Interviewer: The target is a flavin-nucleotide-binding protein from Methanobacteriales, possibly just one domain: MLNEEMMEVIEKERAYLATATPDGVPNVVPIGFIKPLDNKKVIIADSYMVKSRANLEKNPKVSFVVQDAARYPYQFKGTVEIFKKGEHFDAVVEWVKDVNPLAPKPKAAVVITITEIYSVKVGDKGKKIA

The starting binder is an antibody Fv: VH: QVQLQHSGGGLEQPGGSLRISCAASGFTGSLYRTSWVRQAPGKGLQWVSTIFGEESTTHYADSVRGRFTVSRDTSKNMVYLQMNSLRVEDTALYYCVKTPFTRVFWGQGTLVTVSS VL: DIQMTQSPATLSVSPGETVTLSCRASQSVRYDLAWYRHKAGQAPMILVSGASKRSSGAPARFSGSGYGTEFTLTITSLQSEDFAVYYCLQPITFRLTFGQGTKVEVK

Folding the sequences together gives this model.
């Protein structure tokens, strides 16, 4: 699903995560703690989500792009699983503490299984590429 | 405390095969990356391969692609490097390196010598 | 690939001095920068990870800083075991890349 370039871009860039209520009211937030777990999944540390977290509790569908989408013209779509304990949660707690020990402890780990990838490159007309 | 224990190094002829391994202890995450890195005599460090994720996603340097295979057994916290079609330039001290998120852990290395 | 460039190539200093080593990445690696010390015949010793987090077992005289593309390692009050080669590495990609090293040698 994710190729090498996509995984590197997700590692290096800030992502912008879109969520929605079940009836379609959108919310978009920047995400500073995102990494690929493998070629199918990414993990996010939920330190500051409020509206996005409320959306995810009722609608697991998400989309995100990365900060330099003009150079890396990928749109990712997926479904969310939320972990408030266990291996995924423990990993993001340690990750945030290692980066900034003064940051608030994450409330959860948000794992996105990527289901679709689109090109948003000019001229590609939003074609599905995975 | 994280410890990375290497094994399996030794002497082999060009064209031969060798398997080296790395055992982790004190580290219990499935979310880590494990890389093989080597240092040939008189040279800097060179990345060789990486394995990570539940699906065991693998990546290889061009110089070893098609000859080396990285694999793992997560139940034993073991990572392996199968080295086939060995060449003299594969002679190096091989390290496993674990990189969960921002942390970096090194093993002690194992020597692989390829000569006639 | 993300190129890592270290400077200086060599430092000639006396024990007890304070030194600062530099590492520059060709692209942003954000916080994902580590420093290690390597002495011949020994395993590399990780000193700093996450740009500024001193590793367990690393002496307090080592400190790191930086974000993005510019990073430093500072060693205060050099000890005899500190005369070695120091490397930076970025683990943000699966293709680990390394600086060419800075040799710290006795004057």

What is the site like?

Designer: Two acidic helical stretches, Glu4 to Lys12 and Glu87 to Val99, accompany strands bearing Lys35, Leu37 and Ile43. Numbering is sequential along each chain, antibody included, and residues without a heavy-chain or light-chain label are the target's. All structures and binding changes here are computed, not measured.

Interviewer: Light-chain Phe94, in CDR-L3, rests against Glu4 and Glu8. True or false: F94Y would outperform the starting design.

Designer: False, they are predicted to tie. Tyrosine hydrogen-bonds to Glu4 and touches Met7 instead of Glu8, apparently an even trade. The starting design remains the incumbent.

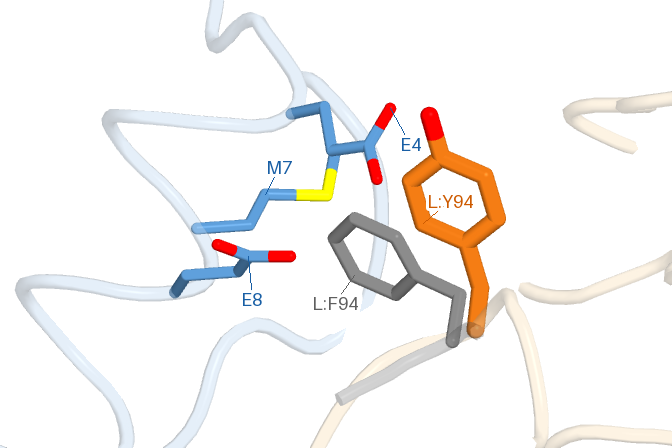
Light-chain F94Y near Glu4, Met7 and Glu8, with the old side chain gray, the new orange and target residues blue. Here and below, any dashes link polar atoms that lie close in one sampled model; some don't hold up in repeat predictions, and the text doesn't count them.

Interviewer: Light-chain Ile92, also in CDR-L3, contacts Glu11 and Lys12. Does I92L make the binder stick better?

Designer: Yes, predicted binding improves, making this the incumbent. Leucine keeps both contacts, and its backbone hydrogen-bonds to Lys35. Branching farther from the backbone may help the loop settle.

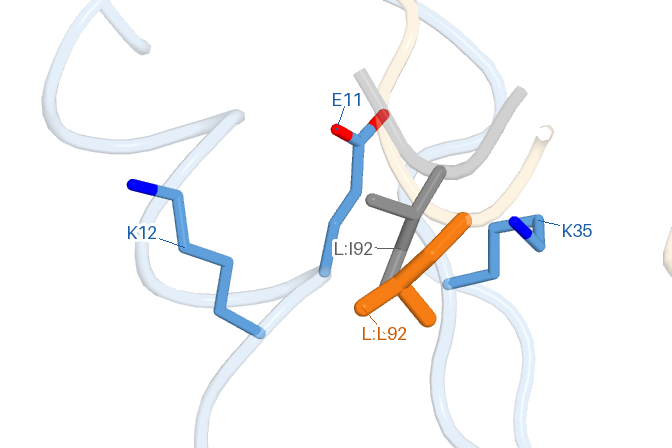
Light-chain I92L with Glu11, Lys12 and Lys35.

Interviewer: Heavy-chain Arg103, in CDR-H3, forms salt bridges with Glu94 and Asp98. Does heavy-chain R103I/light-chain L92Y, which also replaces that leucine, cost us anything?

Designer: Yes, predicted binding falls sharply, and the mutant cannot be placed reliably. Lost charge pairing or added bulk could be responsible.

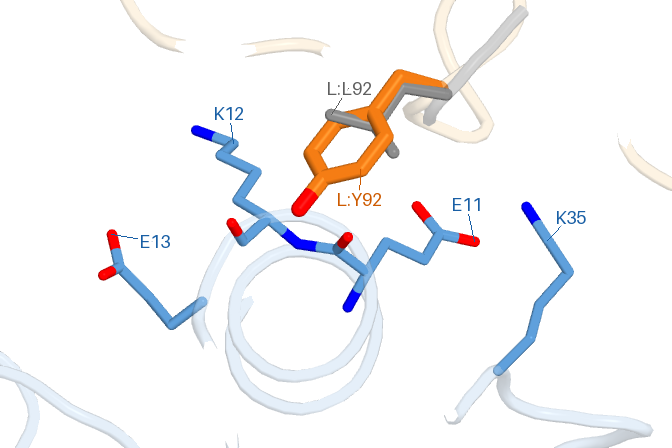
Light-chain L92Y, overlaid on the earlier pose, with Glu11, Lys12, Glu13 and Lys35.

Interviewer: Which way does binding move when heavy-chain R103P alone replaces that salt-bridging arginine?

Designer: Steeply downward, in the prediction. Proline makes no lasting contact, and heavy-chain Arg33 loses its salt bridge to Glu11. The acidic helix probably needs a positive partner, though proline may also distort the loop.

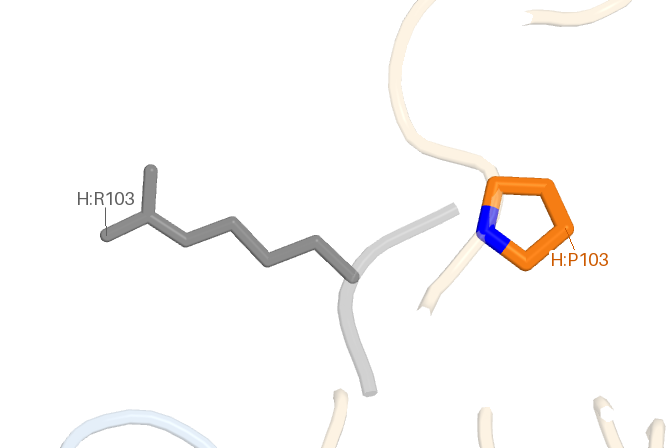
Heavy-chain R103P, with the old binder overlaid on the new pose and no target residue close enough to draw.

Interviewer: Light-chain Phe94 now touches Glu4 and Glu8 and has a backbone hydrogen bond to Glu11. Is F94P a poorer binder?

Designer: Yes, predicted to be far poorer. Proline finds no stable contact, plausibly because it lacks both the broad ring and a backbone NH to donate.

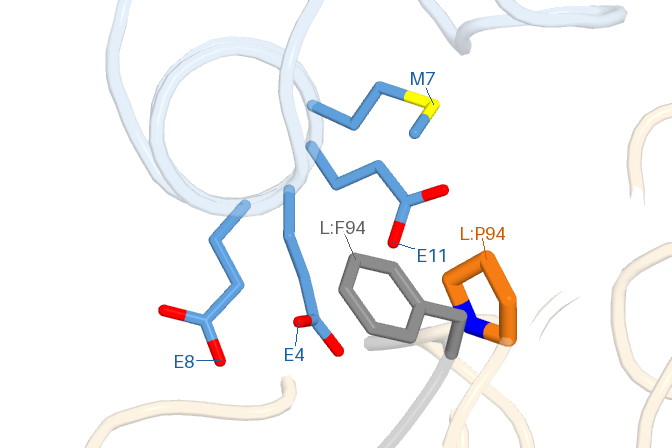
Light-chain F94P with Glu4, Met7, Glu8 and Glu11.

Interviewer: Heavy-chain Tyr32, in CDR-H1, has no consistent contact, while light-chain Leu92 meets Glu11, Lys12 and Lys35. True or false: heavy-chain Y32P/light-chain L92F would beat the incumbent.

Designer: False, it is predicted to fall far behind, with no trustworthy pose. Proline might bend its loop, or phenylalanine might crowd the target.

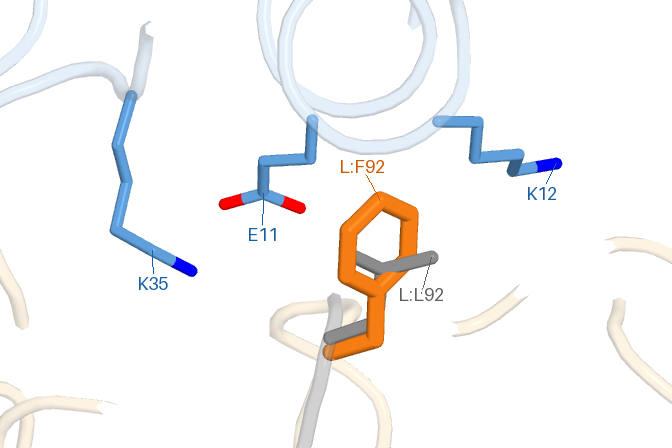
Light-chain L92F, overlaid on the earlier pose, with Glu11, Lys12 and Lys35.

Interviewer: Light-chain Phe94 lies against Glu4 and Glu8, and light-chain Arg95 forms salt bridges with both. Does F94N/R95H tighten binding?

Designer: No, predicted binding weakens. Both new residues merely graze Glu4. Ring packing and charge pairing disappear together, so either loss could matter.

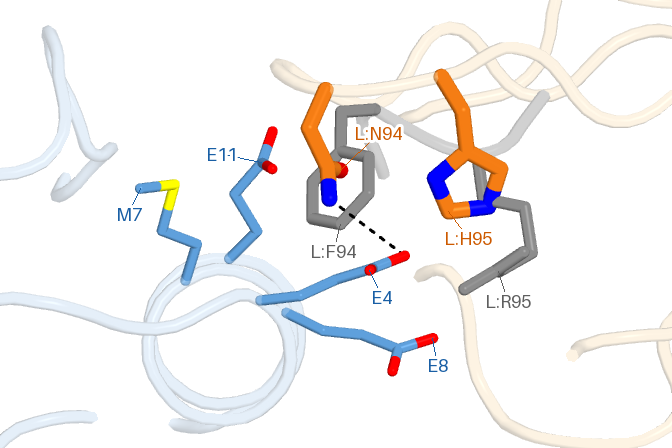
Light-chain F94N/R95H with Glu4, Met7, Glu8 and Glu11.

Interviewer: Heavy-chain Gly29, in CDR-H1, brushes Glu87, and heavy-chain Thr102, in CDR-H3, skims Trp95, Asp98 and Val99. Is there a cost to G29S/T102V?

Designer: No, it gains predicted binding and becomes the incumbent. Serine still only brushes Glu87, while valine settles against Asp98 and Val99. Replacing a hydroxyl with a methyl may suit that partly nonpolar patch, but neither change is tested alone.

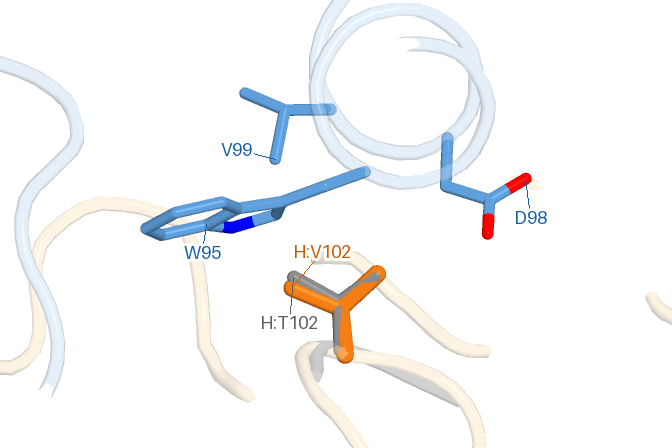
Heavy-chain T102V with Trp95, Asp98 and Val99.

Interviewer: Heavy-chain Arg103 pairs with Glu94 and Asp98, and light-chain Phe94 covers Glu4, Met7 and Glu8. Where does heavy-chain R103Y/light-chain F94W take binding?

Designer: Far downward, by prediction, with no dependable pose. Losing the arginine's charge would fit the earlier mutants, but tryptophan's bulk could contribute.

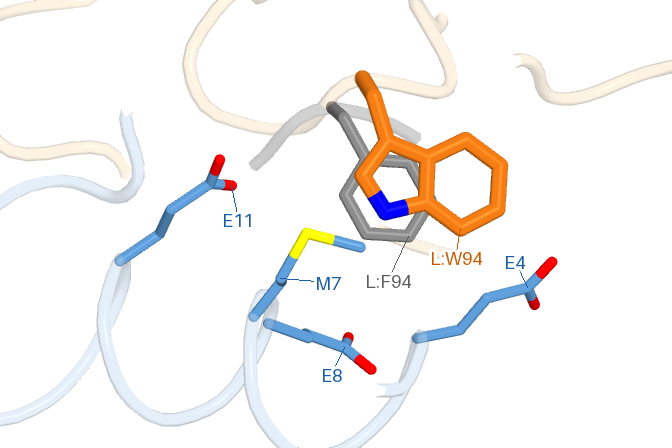
Light-chain F94W with Glu4, Met7, Glu8 and Glu11.

Interviewer: Heavy-chain Arg33, in CDR-H1, pairs with Glu11, hydrogen-bonds to Pro36's backbone and lies against the like-charged Lys35. Is R33W a weaker binder?

Designer: Yes, much weaker as modelled. Tryptophan only packs against Glu11. The salt bridge and hydrogen bond probably outweigh any repulsion from Lys35.

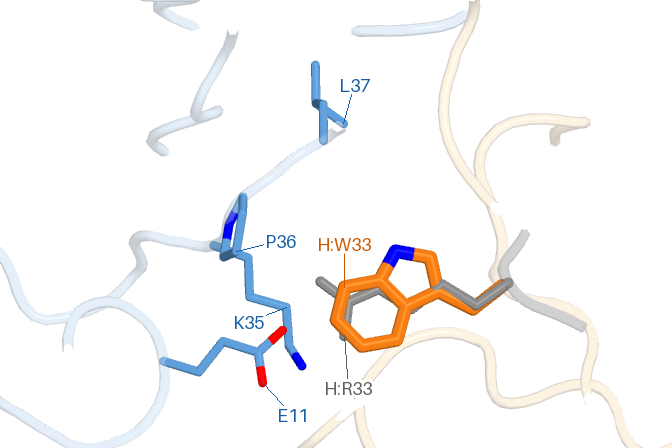
Heavy-chain R33W with Glu11, Lys35, Pro36 and Leu37.

Interviewer: Light-chain Pro91, in CDR-L3, grazes Lys35, and light-chain Phe94 still covers Glu4, Met7 and Glu8. True or false: P91L/F94Y would outperform the incumbent.

Designer: False, it is expected to underperform. Leucine hardly reaches Lys35, while tyrosine keeps the packing and hydrogen-bonds to Glu4. F94Y tied in an earlier background, so suspicion falls on losing proline's rigidity.

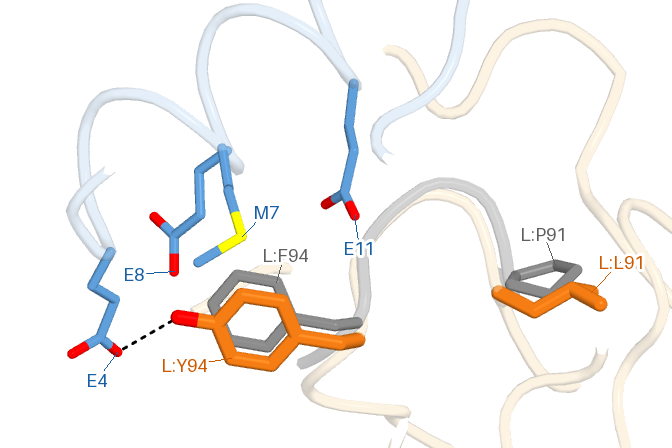
Light-chain P91L/F94Y with Glu4, Met7, Glu8 and Glu11.

Interviewer: Heavy-chain Phe101, in CDR-H3, nestles among Lys35, Ile43, Ala91 and Trp95. Does F101D improve the grip?

Designer: No, predicted binding is far worse. Aspartate touches Trp95 and Asp98, with its charge close to Glu94 and Asp98. It likely leaves a hydrophobic pocket unfilled while adding repulsion.

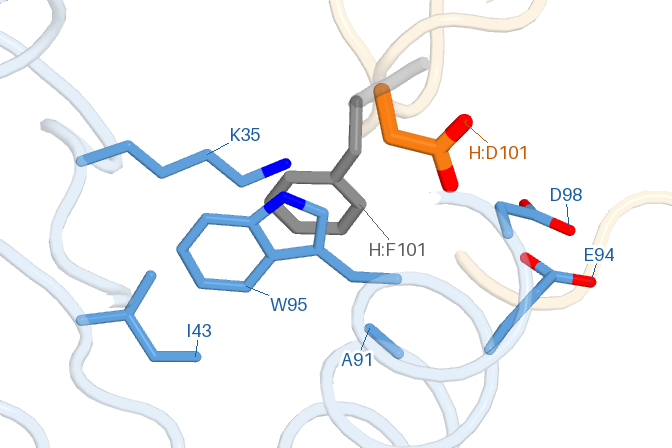
Heavy-chain F101D with Lys35, Ile43, Ala91, Glu94, Trp95 and Asp98.

Interviewer: Light-chain Leu92 now touches Glu11 and makes a backbone hydrogen bond to Lys35. Does reverting with L92I cost anything?

Designer: Yes, predicted binding drops. Isoleucine keeps both interactions and touches Lys12, so the Lys35 bond cannot explain leucine's advantage. Light-chain Arg30 loses hydrogen bonds to the Glu11 and Lys12 backbone, hinting at an indirect effect of shape.

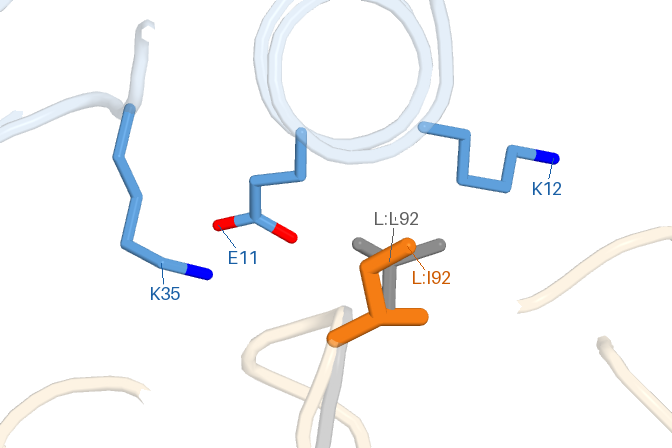
Light-chain L92I with Glu11, Lys12 and Lys35.

Interviewer: Heavy-chain Phe52, in CDR-H2, leans on Met7, Leu37 and Asp38. In which direction does F52M move binding?

Designer: Upward, in the prediction, so it becomes the incumbent. Methionine contacts Pro36 instead, and heavy-chain Glu54 and Glu55 gain backbone hydrogen bonds to Asp38. A slimmer, flexible side chain may let the loop approach more closely.

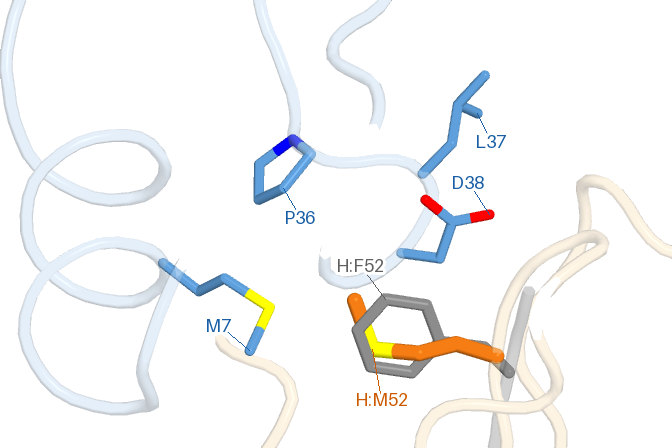
Heavy-chain F52M with Met7, Pro36, Leu37 and Asp38.

Interviewer: Heavy-chain Arg33 still sits between Glu11 and Lys35, bonded to Pro36's backbone. Is R33E a poorer binder?

Designer: Yes, far poorer by prediction. Glutamate gains a salt bridge with Lys35 but faces Glu11's like charge and loses the Pro36 bond. As with tryptophan, giving up arginine's two partners seems costly.

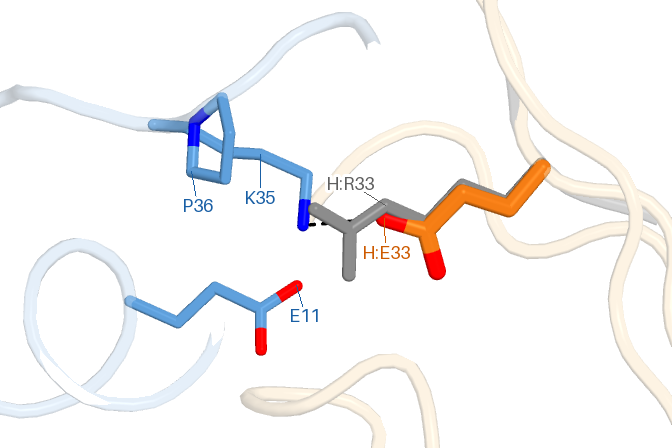
Heavy-chain R33E with Glu11, Lys35 and Pro36.

Interviewer: Heavy-chain Phe101 still contacts Lys35, Ile43, Ala91 and Trp95. True or false: F101I would beat the incumbent.

Designer: False, it is predicted to bind less well. Isoleucine keeps the other contacts but misses Ile43. Hydrophobicity alone seems insufficient without the ring's reach.

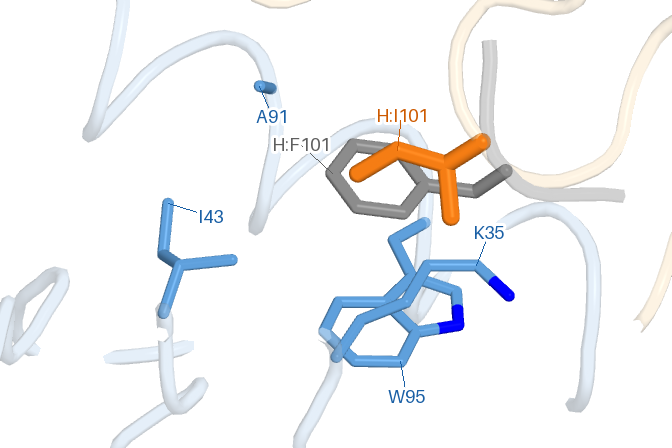
Heavy-chain F101I with Lys35, Ile43, Ala91 and Trp95.

Interviewer: Which design comes out best?

Designer: The one carrying heavy-chain G29S/F52M/T102V and light-chain I92L, with a confidently modelled interface and far better predicted binding than the start: VH: QVQLQHSGGGLEQPGGSLRISCAASGFTSSLYRTSWVRQAPGKGLQWVSTIMGEESTTHYADSVRGRFTVSRDTSKNMVYLQMNSLRVEDTALYYCVKTPFVRVFWGQGTLVTVSS VL: DIQMTQSPATLSVSPGETVTLSCRASQSVRYDLAWYRHKAGQAPMILVSGASKRSSGAPARFSGSGYGTEFTLTITSLQSEDFAVYYCLQPLTFRLTFGQGTKVEVK

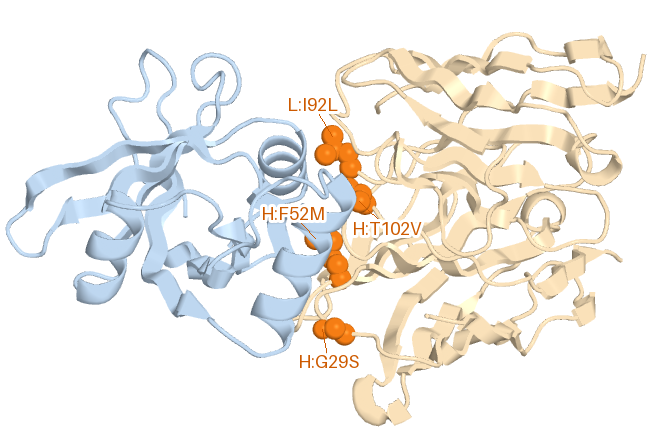
The final complex, target pale blue and binder pale orange, with side chains that differ from the start as orange spheres.

Interviewer: What does this target want from a binder?

Designer: The predictions favor arginines facing its acidic helices: heavy-chain Arg33 at Glu11, heavy-chain Arg103 at Glu94 and Asp98, and probably light-chain Arg95 at Glu4 and Glu8. They favor heavy-chain Phe101 reaching Ile43, and phenylalanine or tyrosine at light-chain 94. Moderately sized nonpolar residues suit light-chain 92 (leucine) and heavy-chain 52 (methionine), while heavy-chain Val102 and Ser29 are supported only as a pair.

They disfavor removing those arginines, acids at heavy-chain 33 or 101, and proline at heavy-chain 103 or light-chain 94. Aromatics at light-chain 92 and replacing light-chain Pro91 also look risky, though both appear only alongside other changes.